Designing a minibinder against SarZ

The target is the helix-turn-helix transcriptional regulator SarZ: MNLFDLTGYLVNRTDVKITNYFSKCLKPYQITPEQWAIICVLDEKKMTQKELSSSIDRNQTTVVRMVNLLEKKCIVSKEYNADDKRSHFIKLTKKGQQLQSELIPVVLDAHRRVTEGLSEEDLKQIQFYLNKLYQNVNKHLF

The starting binder has 65 residues: MKKLTKAERIEATAKRWYRKLLRLAAEEEAKGTPEGKKEGEKIKEDAPRFYYFLYIFLFLRSLSQ

This is the structural model for those sequences.
Amino acid sequence: MNLFDLTGYLVNRTDVKITNYFSKCLKPYQITPEQWAIICVLDEKKMTQKELSSSIDRNQTTVVRMVNLLEKKCIVSKEYNADDKRSHFIKLTKKGQQLQSELIPVVLDAHRRVTEGLSEEDLKQIQFYLNKLYQNVNKHLF
Amino acid sequence: MKKLTKAERIEATAKRWYRKLLRLAAEEEAKGTPEGKKEGEKIKEDAPRFYYFLYIFLFLRSLSQ
Repeated sequence: MNLFDLTGYLVNRTDVKITNYFSKCLKPYQITPEQWAIICVLDEKKMTQKELSSSIDRNQTTVVRMVNLLEKKCIVSKEYNADDKRSHFIKLTKKGQQLQSELIPVVLDAHRRVTEGLSEEDLKQIQFYLNKLYQNVNKHLF
Repeated sequence: MKKLTKAERIEATAKRWYRKLLRLAAEEEAKGTPEGKKEGEKIKEDAPRFYYFLYIFLFLRSLSQ
């Protein structure tokens, strides 16, 4: 059996390649693709760590580690909830917002290269097929 | 409160970025310079394609569990 005949393998390999390419594009700005994903979801929004974990679909331990690294870089800050000491909000700092703005042309250029030769309809169909695969797997994980 | 699916959470983020890009394009065009007009048009052309790309990018990361 050819590994390329496995749809799951192809999806995973493609994700790895896109991630590696974005890592190269983001390297001058000293952030990873995972950190950029966090910056994306926090755009104009603050979230608890639980909400952020849900938004990027990562366990809370992993999210805490990524947030701490971004806080060390002053890209995000934690806002303490005086009414609930186990909960705090995470938000972009001014530096984080500035970085996000600087990255827009970089990520737009990167997306054009990744999607070269694909139409808008092609991208829409990829979105649809990925969702279908995800839904099928979810039905059987009970 | 209300529990969104993974697809709905990703879609919400991608839609917010789509609107953000359209707003940024308008800001570039409002500068009234040839450079601002070119940049604004480029961003508007990118926005619907970037919506799907960002959706796919975030979605693939969510499959890593």

The site is mostly helical. The binder's first helix lies near the target's Cys40, Asp43 and Ile104, while its second runs past His111 and along the stretch from Glu120 to Tyr134. All structures and changes in binding described here come from computation, not experiment. Each variant is built on the current lead, initially the starting binder, and compared with it.

What happens when the binder's phenylalanine 50 goes to methionine and phenylalanine 57 to tryptophan? Binding is predicted to weaken sharply. In the second helix, Met50 keeps the target's Leu108 and His111 but loses Val107. Trp57 leaves the target's Phe22 and Trp36 for Ile18, Thr19 and Pro33, hydrogen bonding to Thr19. The larger ring may not fit the old aromatic niche, though either replacement could be responsible.

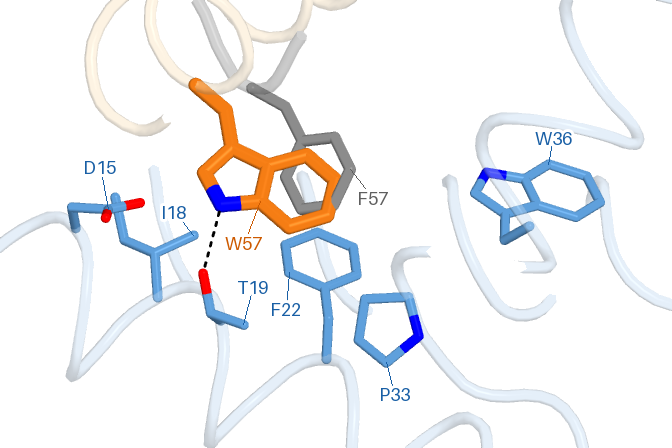
Phenylalanine 57 to tryptophan near the target's Thr19, Phe22, Pro33 and Trp36, with the old side chain gray, the new one orange and target residues blue. The close-ups each come from a single predicted structure, whose polar contacts are dashed; the text goes by what most predictions agree on, which may be fewer bonds.

How does the binder fare with arginine 9 to histidine and phenylalanine 57 to leucine? The modelled interface deteriorates greatly. His9, in the first helix, trades a hydrogen bond to the backbone of the target's Ser54 for one to Ser55. Leu57 loses the target's Phe22 and Trp36 and only grazes Ile18. With both a larger and a smaller residue giving up those contacts, phenylalanine seems well matched here.

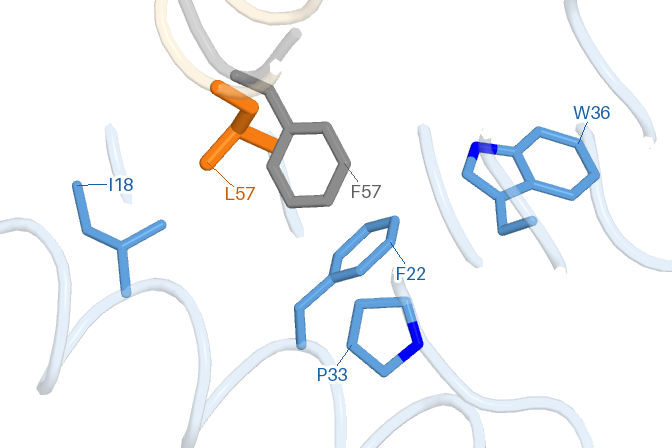
Phenylalanine 57 to leucine, with the target's Ile18, Phe22 and Trp36.

What about alanine 7 to phenylalanine with leucine 63 to methionine? Predicted binding is essentially unchanged, and the lead stays. Phe7 reaches the target's Tyr134 and Gln135, whereas alanine only brushed Asn131. Met63, however, retains little of leucine's contact with that same tyrosine, so gain and loss may cancel.

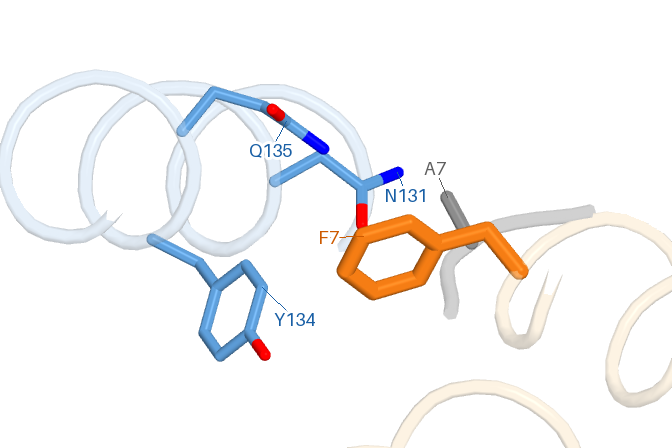
Alanine 7 to phenylalanine, with the target's Asn131, Tyr134 and Gln135.

What comes of isoleucine 10 to leucine and lysine 20 to methionine? The pair is predicted to strengthen binding, and both replacements enter the current lead. Position 10, previously without a stable contact, now skims the target's Ser55. Lys20 had a salt bridge to the target's Asp43 and a hydrogen bond to Gln100, while Met20 rests against Ile104. Nonpolar contact may be worth more here than polar bonds that compete with water, although neither replacement is tested alone.

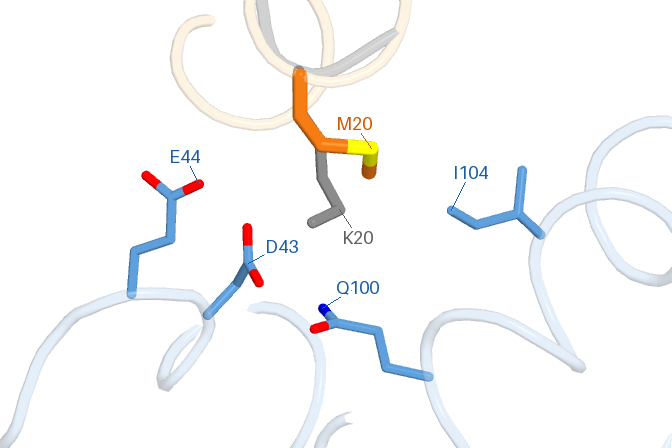
Lysine 20 to methionine, with the target's Asp43, Gln100 and Ile104.

What follows from leucine 24 to tryptophan and leucine 60 to asparagine? The modelled interface deteriorates severely, leaving no reliable placement for the binder. Leu24 lay against the target's Ile104, and Leu60 against Asp15 and Leu130. Tryptophan may crowd the first spot, and polar asparagine may cover the second poorly.

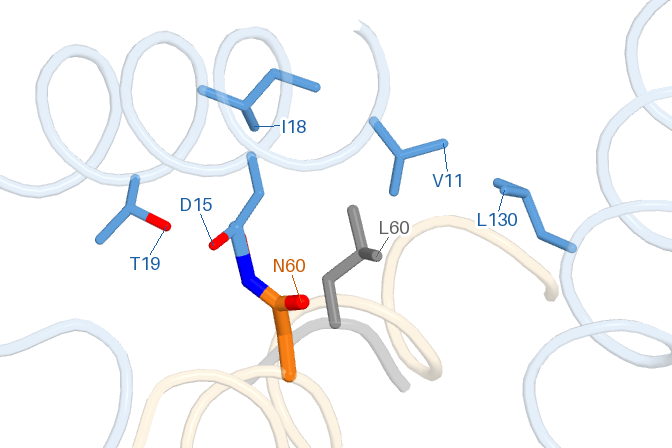
Leucine 60 to asparagine, with the target's Asp15 and Leu130.

How do arginine 16 to tryptophan and isoleucine 56 to threonine turn out? Predicted binding falls steeply, and the arrangement of the complex becomes uncertain. Arg16 donated a hydrogen bond to the backbone of the target's Val41. Ile56 nestled among the target's Leu123, Ile126, Gln127 and Leu130, a largely greasy patch that the smaller, more polar threonine would probably underfill.

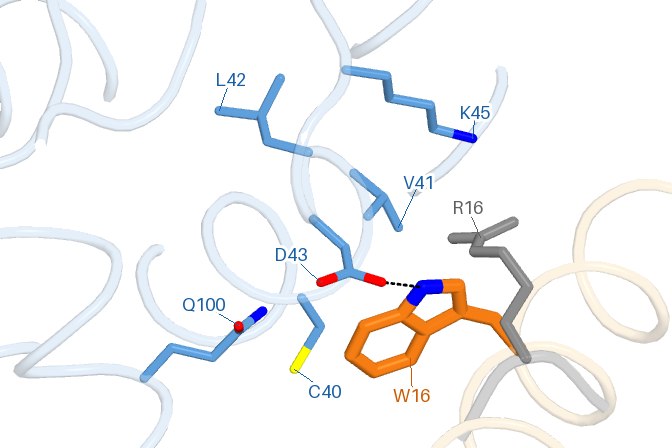
Arginine 16 to tryptophan, with the target's Val41, Asp43 and Lys45.

What if phenylalanine 50 to methionine is paired with leucine 58 to glutamine? The modelled interface improves, and this variant becomes the current lead. Met50 gives up the target's Trp36 and Val107, keeps Leu108 and His111, and adds Thr115. Gln58 drops leucine's contact with the target's Ala37, while the binder's Trp17 picks up Val107. Flexible methionine may let the helices settle differently, though glutamine could contribute too. The result also points to Trp57 as the likelier problem in the first variant.

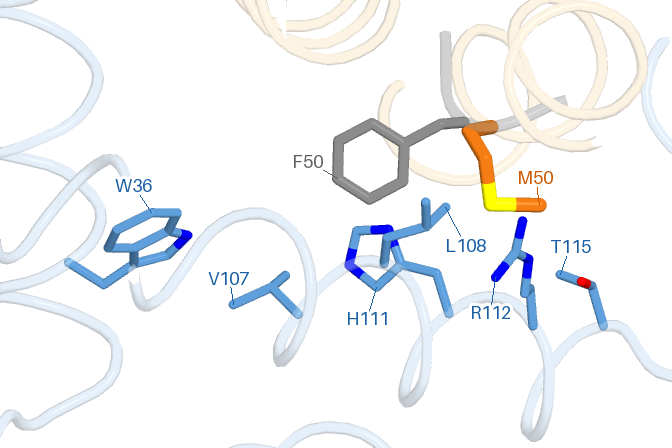
Phenylalanine 50 to methionine, with the target's Val107, Leu108, His111 and Thr115.

What is the effect of leucine 24 to isoleucine with methionine 50 to phenylalanine? This is predicted to weaken binding markedly. Ile24 holds the target's Ile104 but loses Pro105. Phe50 regains the target's Val107 at the expense of Thr115, and the binder's Trp17 loses both Ile104 and Val107. The two rings may compete for one surface, although isoleucine's different branching could also matter.

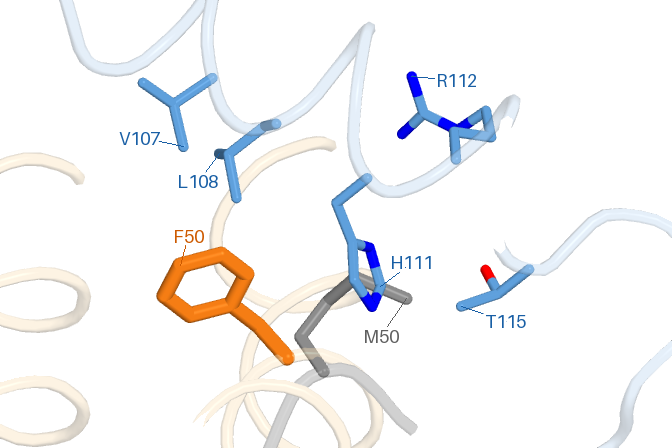
Methionine 50 to phenylalanine, with the target's Val107, Leu108, His111 and Thr115.

How does the design respond to tyrosine 52 to arginine and isoleucine 56 to phenylalanine? Its modelled interface deteriorates drastically, with no dependable binding geometry. Tyr52 spread across the target's Glu120, Leu123, Lys124 and Gln127. Arginine would remove that broad ring and bring positive charge near the lysine, while phenylalanine may be too bulky for the space Ile56 fills.

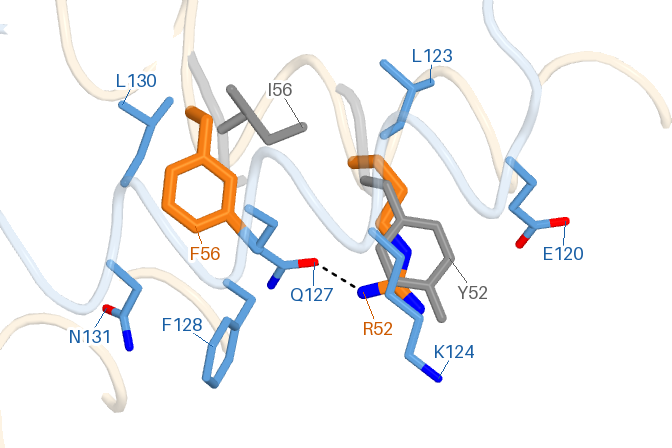
Tyrosine 52 to arginine and isoleucine 56 to phenylalanine, with the target's Glu120, Leu123, Lys124, Gln127 and Leu130.

What do methionine 1 to aspartate and aspartate 46 to glutamine do? They are predicted to weaken binding substantially. At the binder's tip, Asp1 loses only a faint contact with the target's Lys50. In the second helix, Asp46 formed a salt bridge with the target's Arg112, whereas neutral Gln46 merely skirts Leu108, His111 and Arg112. The missing charge pair is the more plausible cause.

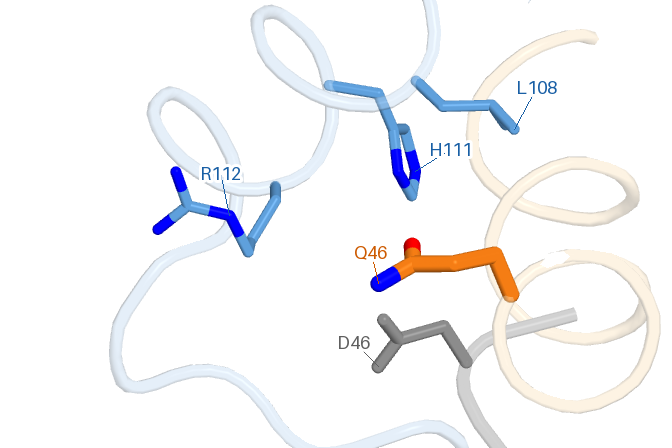
Aspartate 46 to glutamine, with the target's Leu108, His111 and Arg112.

Where do arginine 16 to tyrosine and arginine 19 to lysine leave the design? Predicted binding is far weaker, and the binder cannot be positioned with certainty. Arg16 lay along the target's Cys40 and Val41, and Arg19 formed a salt bridge with Asp43. Lysine preserves the charge, so suspicion falls more on position 16, where a rigid ring may again be hard to accommodate.

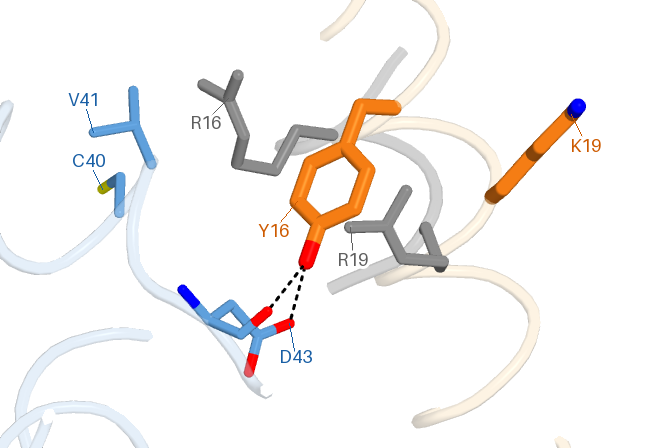
Arginine 16 to tyrosine and arginine 19 to lysine, with the target's Cys40, Val41 and Asp43.

What results from arginine 49 to tyrosine and isoleucine 56 to tryptophan? The modelled interface deteriorates badly, and no trustworthy complex emerges. Arg49 hydrogen bonded to the target's Thr115 side chain and to the backbone of Thr115 and Leu118, where a helix gives way to a loop. Tyrosine's single hydroxyl is unlikely to reproduce that network, and tryptophan probably overfills position 56.

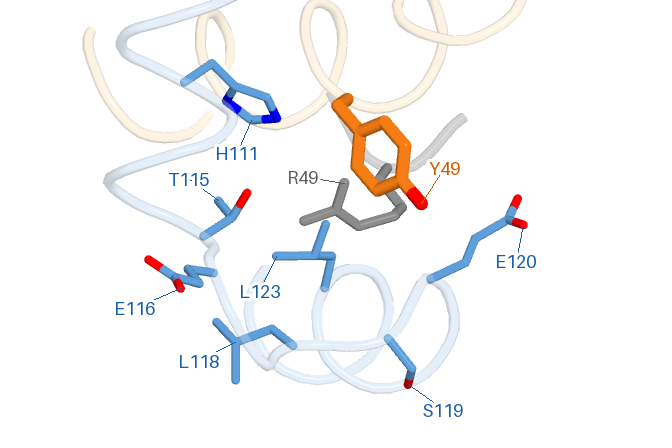
Arginine 49 to tyrosine, with the target's Thr115, Leu118, Glu120 and Leu123.

What happens with arginine 9 to glutamine and phenylalanine 53 to aspartate? A large loss of binding is predicted. Gln9 exchanges a salt bridge with the target's Asp57 for a hydrogen bond to the Ser54 backbone. Asp53 hydrogen bonds to the target's His111 but abandons Ile18, Phe22 and Val114. One polar bond probably cannot repay the cost of putting a charge into this hydrophobic pocket.

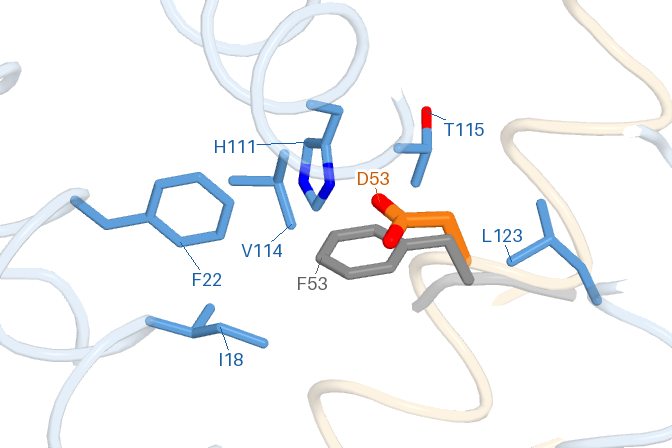
Phenylalanine 53 to aspartate, with the target's Ile18, Phe22, His111 and Val114.

How about leucine 24 to glutamate with isoleucine 56 to methionine? The modelled interface deteriorates heavily, and the binder's placement is unresolved. Glutamate would bring charge to the target's nonpolar Ile104 and Pro105. Methionine remains hydrophobic but lacks isoleucine's compact branching, so shape may matter at position 56, though the glutamate alone could account for the result.

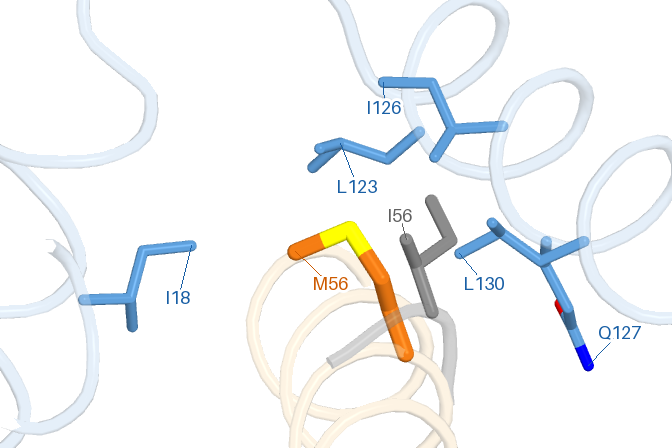
Isoleucine 56 to methionine, with the target's Leu123, Ile126, Gln127 and Leu130.

What do leucine 21 to phenylalanine and phenylalanine 59 to leucine bring? Binding is predicted to weaken considerably. Phe21 keeps the target's Leu108 and adds Ile104, which the binder's Trp17 loses. Leu59 meets the same target residues as before: Leu130, Asn131 and Tyr134. These contacts do not readily explain so large a drop.

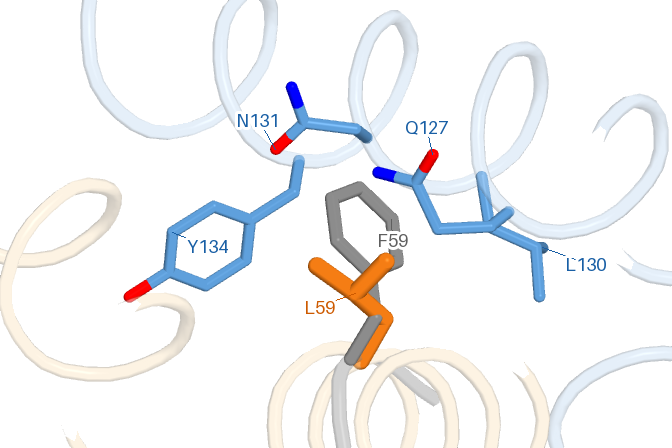
Phenylalanine 59 to leucine, with the target's Leu130, Asn131 and Tyr134.

What comes of arginine 19 to leucine and leucine 54 to valine? The modelled interface deteriorates sharply. Leu19 cannot form arginine's salt bridge with the target's Asp43, and Val54 loses a slight touch on His111. The binder's Trp17 also loses its hydrogen bond to that histidine. The lost bridge may matter, as may valine's poorer fit to a helix.

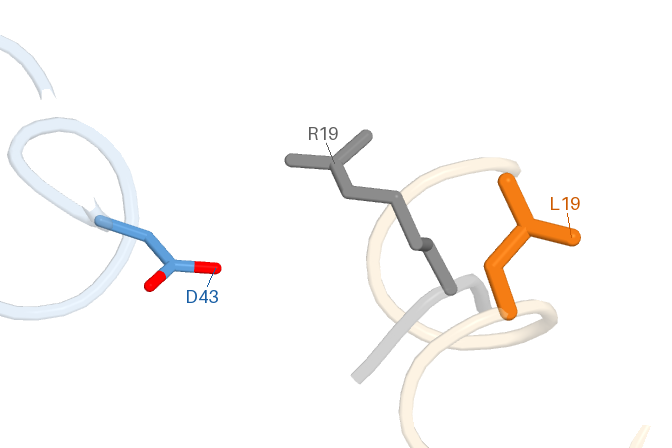
Arginine 19 to leucine, with the target's Asp43.

The best design overall carries isoleucine 10 to leucine, lysine 20 to methionine, phenylalanine 50 to methionine and leucine 58 to glutamine. It is predicted to bind more strongly than the start, with a confidently modelled interface.

Its sequence is: MKKLTKAERLEATAKRWYRMLLRLAAEEEAKGTPEGKKEGEKIKEDAPRMYYFLYIFQFLRSLSQ

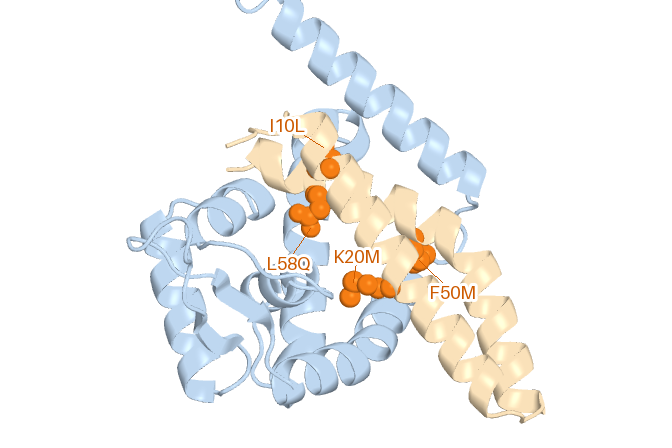
The whole final complex, with the target pale blue, the binder pale orange and side chains that differ from the start as orange spheres.

What does SarZ want from a binder? Because replacements came in pairs, each preference is an inference, but the predictions favor a closely fitted hydrophobic core. The binder's Phe53 and Phe57 cover the target's Ile18 and Phe22, and its branched Ile56 sits among Leu123, Ile126 and Leu130, flanked by Tyr52, Phe59 and Leu60. Against the target's helix from Ile104 to Thr115, they favor Trp17, leucines at 21 and 24, and flexible methionines at 20 and 50.

Around that core, the predictions favor the binder's Arg49 for hydrogen bonds to the target's backbone, Asp46 opposite the target's Arg112, and Arg9 and Arg19 opposite the target's Asp57 and Asp43. They argue against aromatic rings at binder position 16, resizing 56 or 57, and polar or charged side chains at 24, 53, 56 and 60.